# A nanobody against a bacterial bAvd-like protein

The starting design is a nanobody (VHH) that lies along a helix of its target, a bacterial bAvd-like domain-containing protein. CDR2 supplies most of the contacts, with help from CDR1, CDR3 and the framework.

Target sequence: MSTNTTNPQAAIHHKCRELILLLNVNLNHFPRHEKYGLCQEIRQAVYDVLAGIVECQKRYHNKTSLSKLDVRHEQLRTFVNLAFELGYFEFEHHKRARSAAESLRRYTAVSVLINELGAMIGGWIRSLRASPQAE

Starting nanobody: EVQLQASGGGLVQAGGSLRLSCAASRSVIAIAINGWYRQAPGKQRELVASINPFDVTAYPDSVKGRFAISRDNAENTVYLQMNSLKPEDTAVYYCNTELTPTLQFWGQGTQVTVSS

All structures and outcomes here are model predictions, plausible but untested by experiment. Residues are numbered sequentially along each chain, not by an antibody scheme.

At one end of the site, the binder's L47 rests on target A100 and A101. In the middle, binder I33 lies against target R105 and T108, binder N52 hydrogen-bonds to T108, and binder E98 forms a salt bridge with R105. Binder V56 and A58 gather around target L104, while binder F54 covers target S111, V112 and N115 at the far end. Every change is made in the binder, and each candidate is compared with the parent sequence, the best design up to that point.

## CDR1 and CDR2 along the target helix

The first candidate changes S to M at position 50, in CDR2, where the serine only grazes target L104. This is expected to enhance affinity greatly. The methionine reaches target A101 and R105, and framework residue Y37 gains a hydrogen bond to R105. A long, flexible, nonpolar side chain probably fills space that serine leaves open. M50 joins the parent sequence.

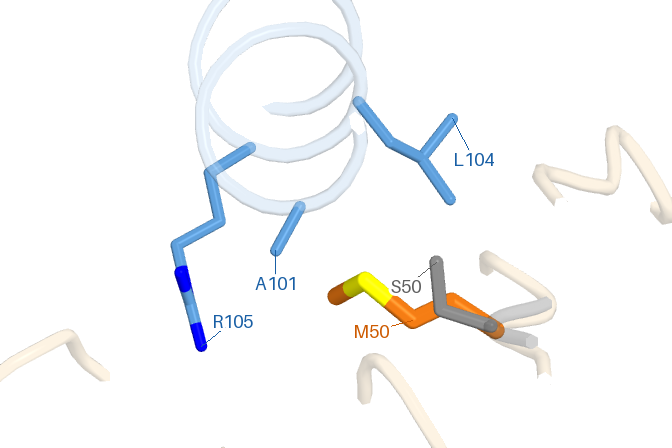
S to M at position 50 beside target A101, L104 and R105, with the old side chain in gray, the new one in orange and target residues in blue. These views use one predicted model apiece and draw its polar contacts as dashes; the text goes by what most predictions agree on, which may be fewer bonds.

The next candidate combines I to L at position 33 with F to K at position 54. The isoleucine touches target R105 and T108, and the phenylalanine covers S111, V112 and N115. The calculation disfavors the pair. L33 adds target L104, but K54 only brushes N115, and M50 loses its contact with R105. Removing the ring is a plausible cause, although this candidate cannot separate the two changes.

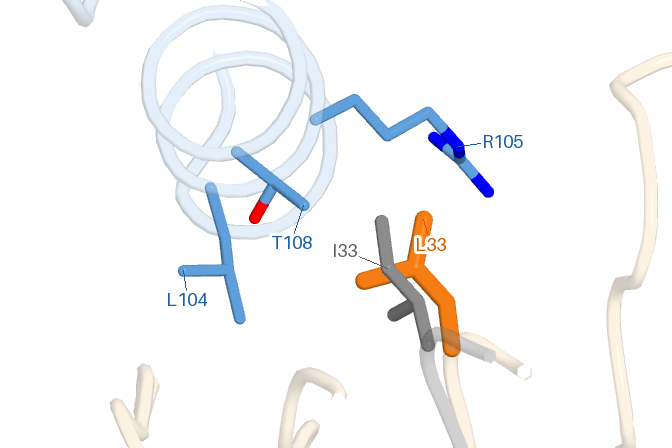
I to L at position 33, with target L104, R105 and T108.

Position 51, which has only a glancing contact with target L104, changes from I to V. Predicted affinity stays about the same. Valine is equally peripheral, so the missing methyl group seems to matter little. The parent sequence keeps I51.

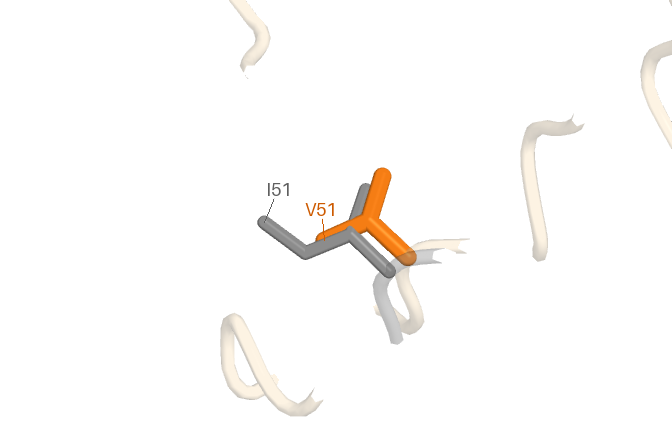
I to V at position 51, with no target residue near enough to be drawn.

I to M at that same peripheral position comes with V to Q at position 56, where valine sits against target F84, L104 and Y107. The result is a poorer predicted binder. M51 remains marginal. Q56 keeps F84 and Y107 and hydrogen-bonds to the latter, but gives up L104, while M50 loses R105. A polar amide may be a poor trade for nonpolar packing in this hydrophobic patch.

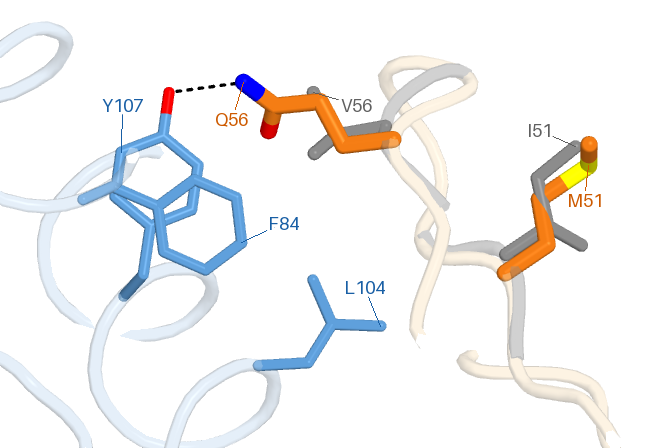
V to Q at position 56 and I to M at position 51, with target F84, L104 and Y107.

F to T at position 54 replaces the ring over target S111, V112 and N115, with nothing else altered. This candidate scores below the parent sequence. Threonine retains just a faint contact with N115 and is probably too short to cover that stretch of helix.

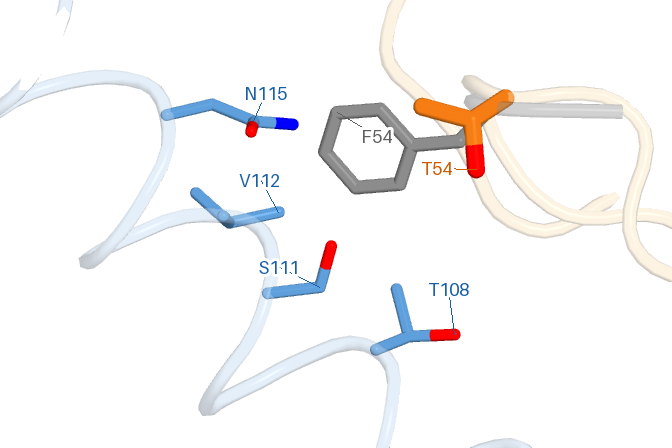
F to T at position 54, with target T108, S111, V112 and N115.

Another candidate pairs I to Q at position 33, which touches target R105 and T108, with A to T at position 58, which touches L104. Together they are expected to reduce affinity sharply. The model cannot place this nanobody with confidence, so no new contacts can be read. Polarity at 33 or crowding at 58 could be responsible.

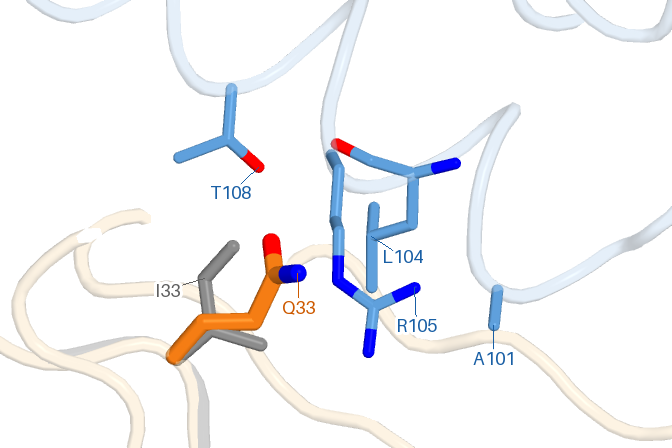
I to Q at position 33, with the variant laid onto the earlier design's pose beside target A101, L104, R105 and T108.

I to Y at position 33, again over target R105 and T108, is combined with T to L at position 57, where threonine skims F84 and L104. The calculation strongly disfavors this candidate. Y33 adds target L104, and L57 only grazes F84. Binder F54 gains T108 but loses S111, and both Y37 and M50 let go of R105. The tyrosine hydroxyl or the larger residue at 57 may fit badly, but the contacts do not settle which.

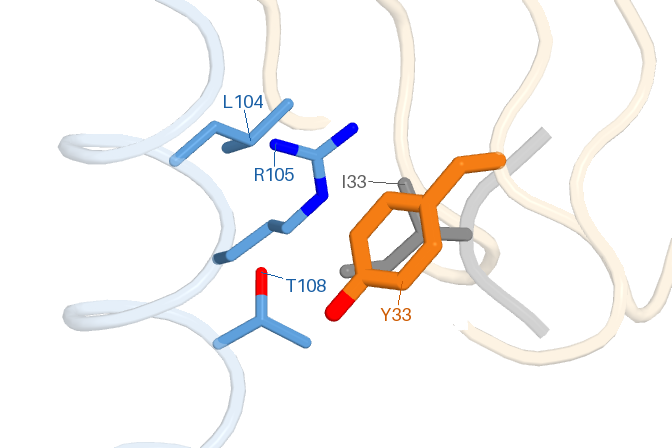
I to Y at position 33, with target L104, R105 and T108.

## The CDR2 tip and the strands beside it

F to L at position 54 and V to I at position 56 alter the residues covering, respectively, target S111, V112 and N115 and target F84, L104 and Y107. Although both changes are conservative, the candidate is a much poorer predicted binder. I56 keeps the partners that valine had, whereas L54 makes only light contact with S111 and N115. Leucine probably cannot match the ring's broad surface, though that alone may not explain so large a drop.

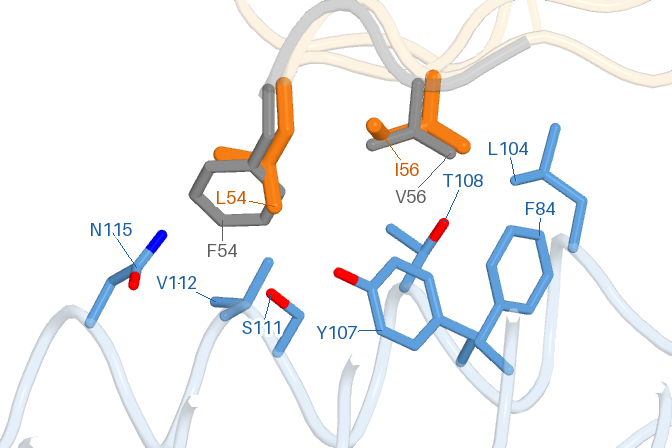
V to I at position 56 and F to L at position 54, with target F84, L104, Y107, T108, S111, V112 and N115.

The same F to L change over target S111, V112 and N115 is next paired with A to Q at position 58, beside target L104. This combination scores far below the parent sequence. L54 holds S111 and N115 but not V112. Q58 extends to target F84 and A100 as well as L104, while Y37 and M50 lose R105. The longer glutamine may displace the binder, but its effect is entangled with the loss of the ring.

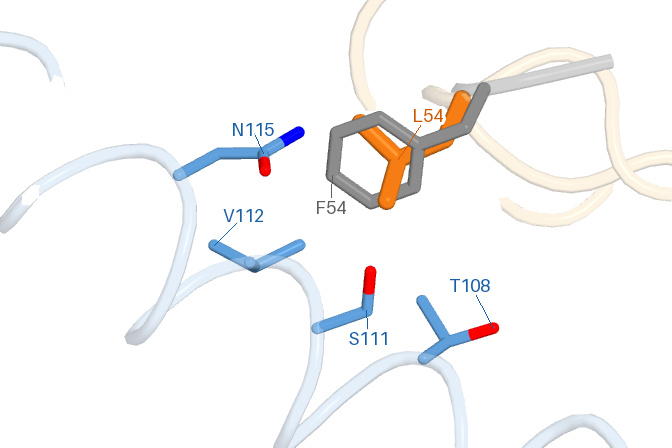
F to L at position 54, with target T108, S111, V112 and N115.

I to K at position 31, a CDR1 residue with no lasting target contact, accompanies M to S at position 50, where methionine touches target A101 and R105. The pair is expected to hurt. K31 does not engage the target either, and S50 again just grazes L104. Lost methionine packing is the likely reason, in line with the first candidate.

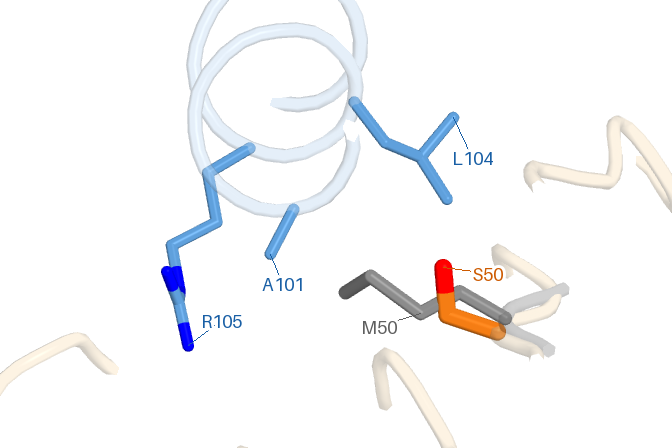
M to S at position 50, with target A101, L104 and R105.

F to G at position 54 removes the side chain lying on target S111, V112 and N115. The calculation disfavors it. Glycine makes no consistent contact, which supports the idea that this position needs a sizeable surface to reach the helix.

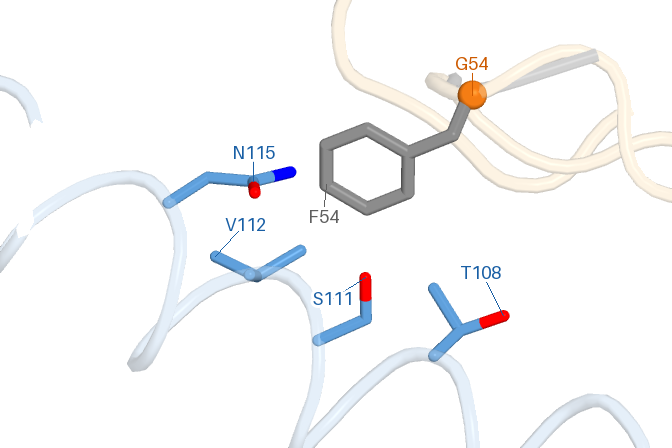
F to G at position 54, with target T108, S111, V112 and N115.

M to F at position 50 puts a ring where methionine meets target A101 and R105. This is expected to reduce affinity severely, and the model finds no reliable binding arrangement. A rigid ring probably cannot fit a space that methionine can bend into.

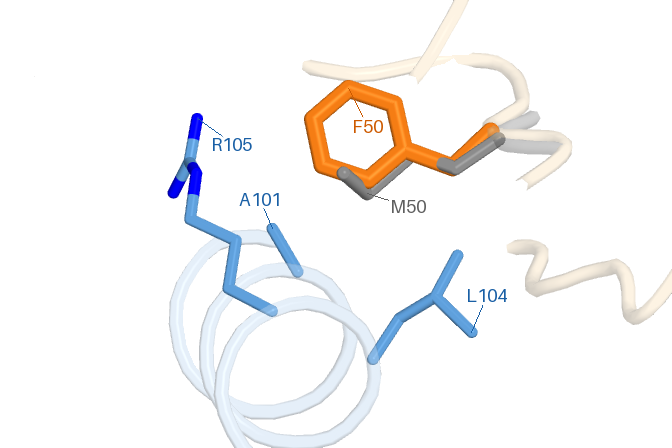
M to F at position 50, with target A101, L104 and R105.

## Position 33 and its CDR2 neighbors

One candidate changes I to L at both position 33, on target R105 and T108, and position 51, at the fringe of L104. It scores about level with the parent sequence and is not carried forward. L33 adds target L104, L51 stays peripheral, and M50 loses R105. Leucine thus appears tolerated at 33, which points to the lysine at 54 as the likelier problem in the earlier pairing.

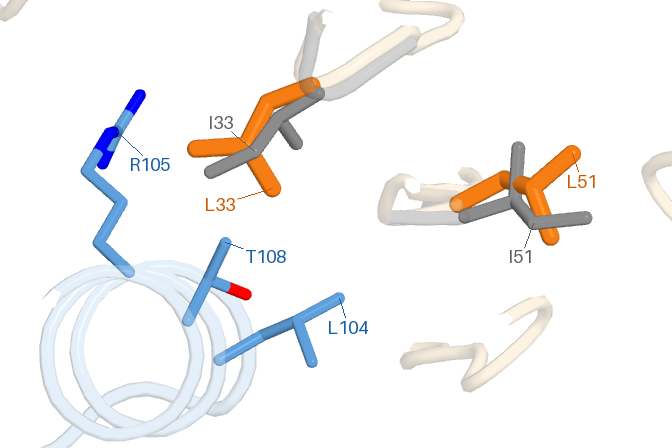
I to L at position 33, with target L104, R105 and T108.

I to F at position 33 is tried alone, replacing the isoleucine against target R105 and T108. It gives a better predicted binder. The ring spans target L104, R105 and T108, even as Y37 and M50 lose R105 and F54 loses S111. Leucine and tyrosine reach the same residues, so the benefit probably lies in the fit of a broad, wholly nonpolar face. The tyrosine candidate showed these same losses, so they are unlikely to explain its result on their own. F33 enters the parent sequence.

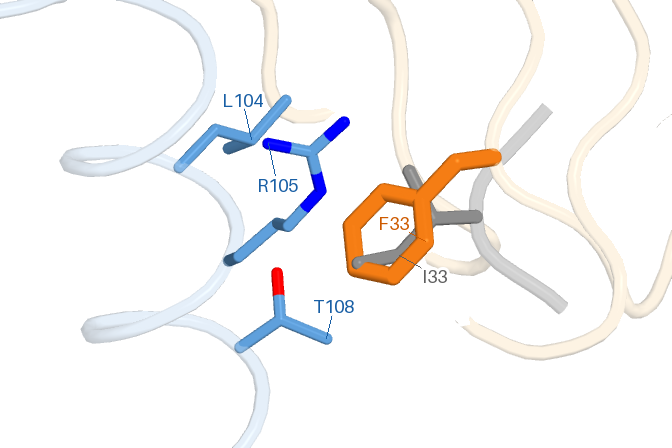
I to F at position 33, with target L104, R105 and T108.

In this parent sequence, M50 touches target A101 and L104, and F54 rests on V112. The next candidate changes M to G at position 50 and F to Y at position 54. The calculation favors the combination. G50 hardly meets L104, Y54 hydrogen-bonds to target N115, and the nanobody shifts. Its framework now reaches a target loop: Y37 lies against R96 and hydrogen-bonds to it, and Q44 meets K95. Binder L47, N52 and V56 lose their contacts with A100, L104 and F84, respectively.

With F33 present, removing methionine may let the binder settle differently, while tyrosine keeps a ring and adds a polar contact. Neither change is tested alone, and both are carried forward.

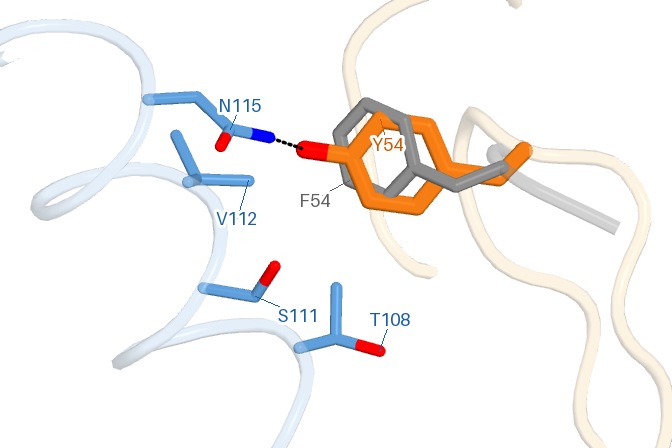
F to Y at position 54, with target T108, S111, V112 and N115.

## The interface edges and the central ring

Y to W at position 59 enlarges a residue that only skims target A100 and A101. The change is expected to make little difference. W59 is just as marginal, although binder A58 gains contact with A101. The extra ring area seems to go largely unused, and Y59 stays.

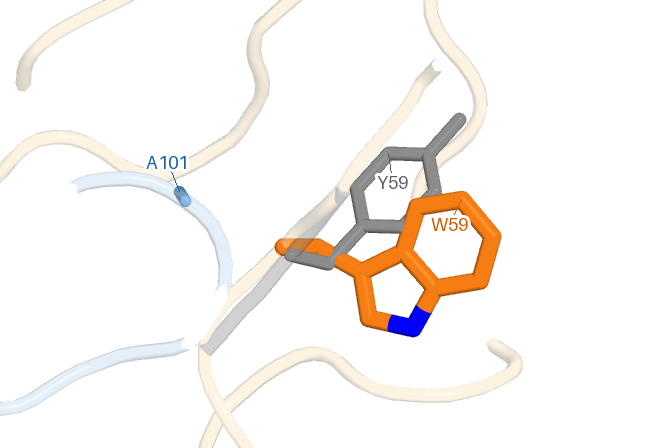
Y to W at position 59, with target A101.

Two binder prolines change together: P to A at position 53, which brushes target T108, and P to K at position 101, in CDR3, which sits on target A109. The candidate is a far poorer predicted binder. Neither replacement keeps a stable contact. The prolines may hold their loops in shape, and a charged lysine is an unlikely partner for the small, nonpolar A109, but the two effects cannot be separated.

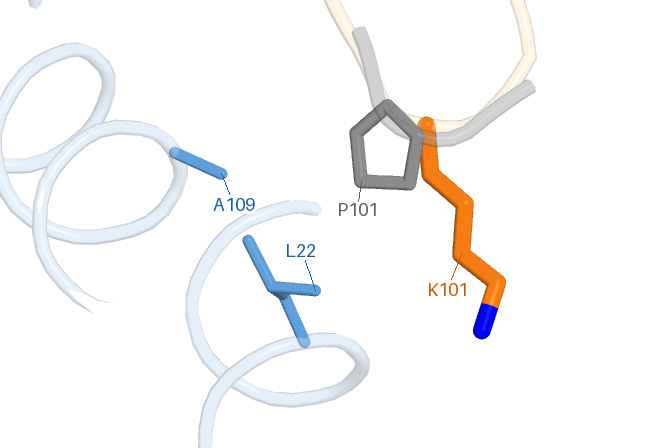
P to K at binder position 101, with target L22 and A109.

A to S at position 30, which has no persistent target contact, is paired with F to I at position 33, where the ring spans target L104, R105 and T108. This is expected to reduce affinity. S30 stays clear of the target and I33 touches the same residues as the ring, but the nanobody shifts. Binder L47, N52 and Y54 pick up A100, L104 and S111, respectively, while Y37 and Q44 lose R96 and K95. F33 may therefore help hold the orientation that brings the framework to that loop.

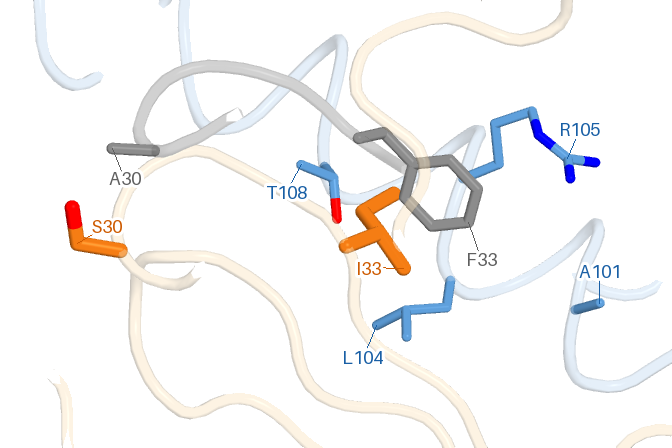
F to I at position 33 and A to S at position 30, with target A101, L104, R105 and T108.

## What the target wants from a binder

The best design overall carries I to F at position 33, S to G at position 50 and F to Y at position 54. It scores far above the starting design, and its interface is predicted with confidence.

Final nanobody: EVQLQASGGGLVQAGGSLRLSCAASRSVIAIAFNGWYRQAPGKQRELVAGINPYDVTAYPDSVKGRFAISRDNAENTVYLQMNSLKPEDTAVYYCNTELTPTLQFWGQGTQVTVSS

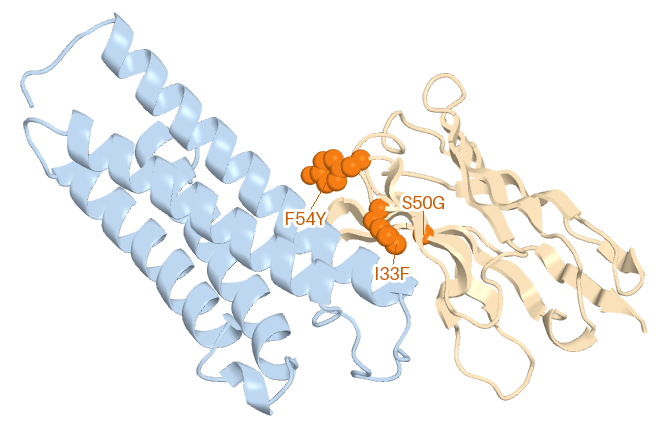
The whole final complex, with the target in pale blue, the binder in pale orange and the side chains that differ from the start as orange spheres.

The predictions favor a nonpolar ring at binder position 33, lying across target L104, R105 and T108. They also favor an aromatic residue at 54, where tyrosine can hydrogen-bond to target N115. Position 50 appears to depend on its neighbors: methionine is preferred to serine alongside I33, while glycine is favored together with F33 and Y54.

Around these, the best model keeps small nonpolar V56 and A58 on target L104, the N52 hydrogen bond to target T108, the E98 salt bridge to target R105, and binder P101 on target A109. The framework contributes too, with L47 on target A101 and E102, Y37 on R96 and Q44 on K95. Of these supporting residues, only V56, A58 and P101 are varied, so the others' roles rest on the modelled structure alone.

The calculations argue against a non-aromatic residue at 54 and against phenylalanine at 50. With less certainty, because the changes come in pairs, they also disfavor glutamine or tyrosine at 33, larger or polar residues at 56 and 58, and replacing the prolines at 53 and 101. Conservative changes at 51 and 59 are predicted to offer little either way.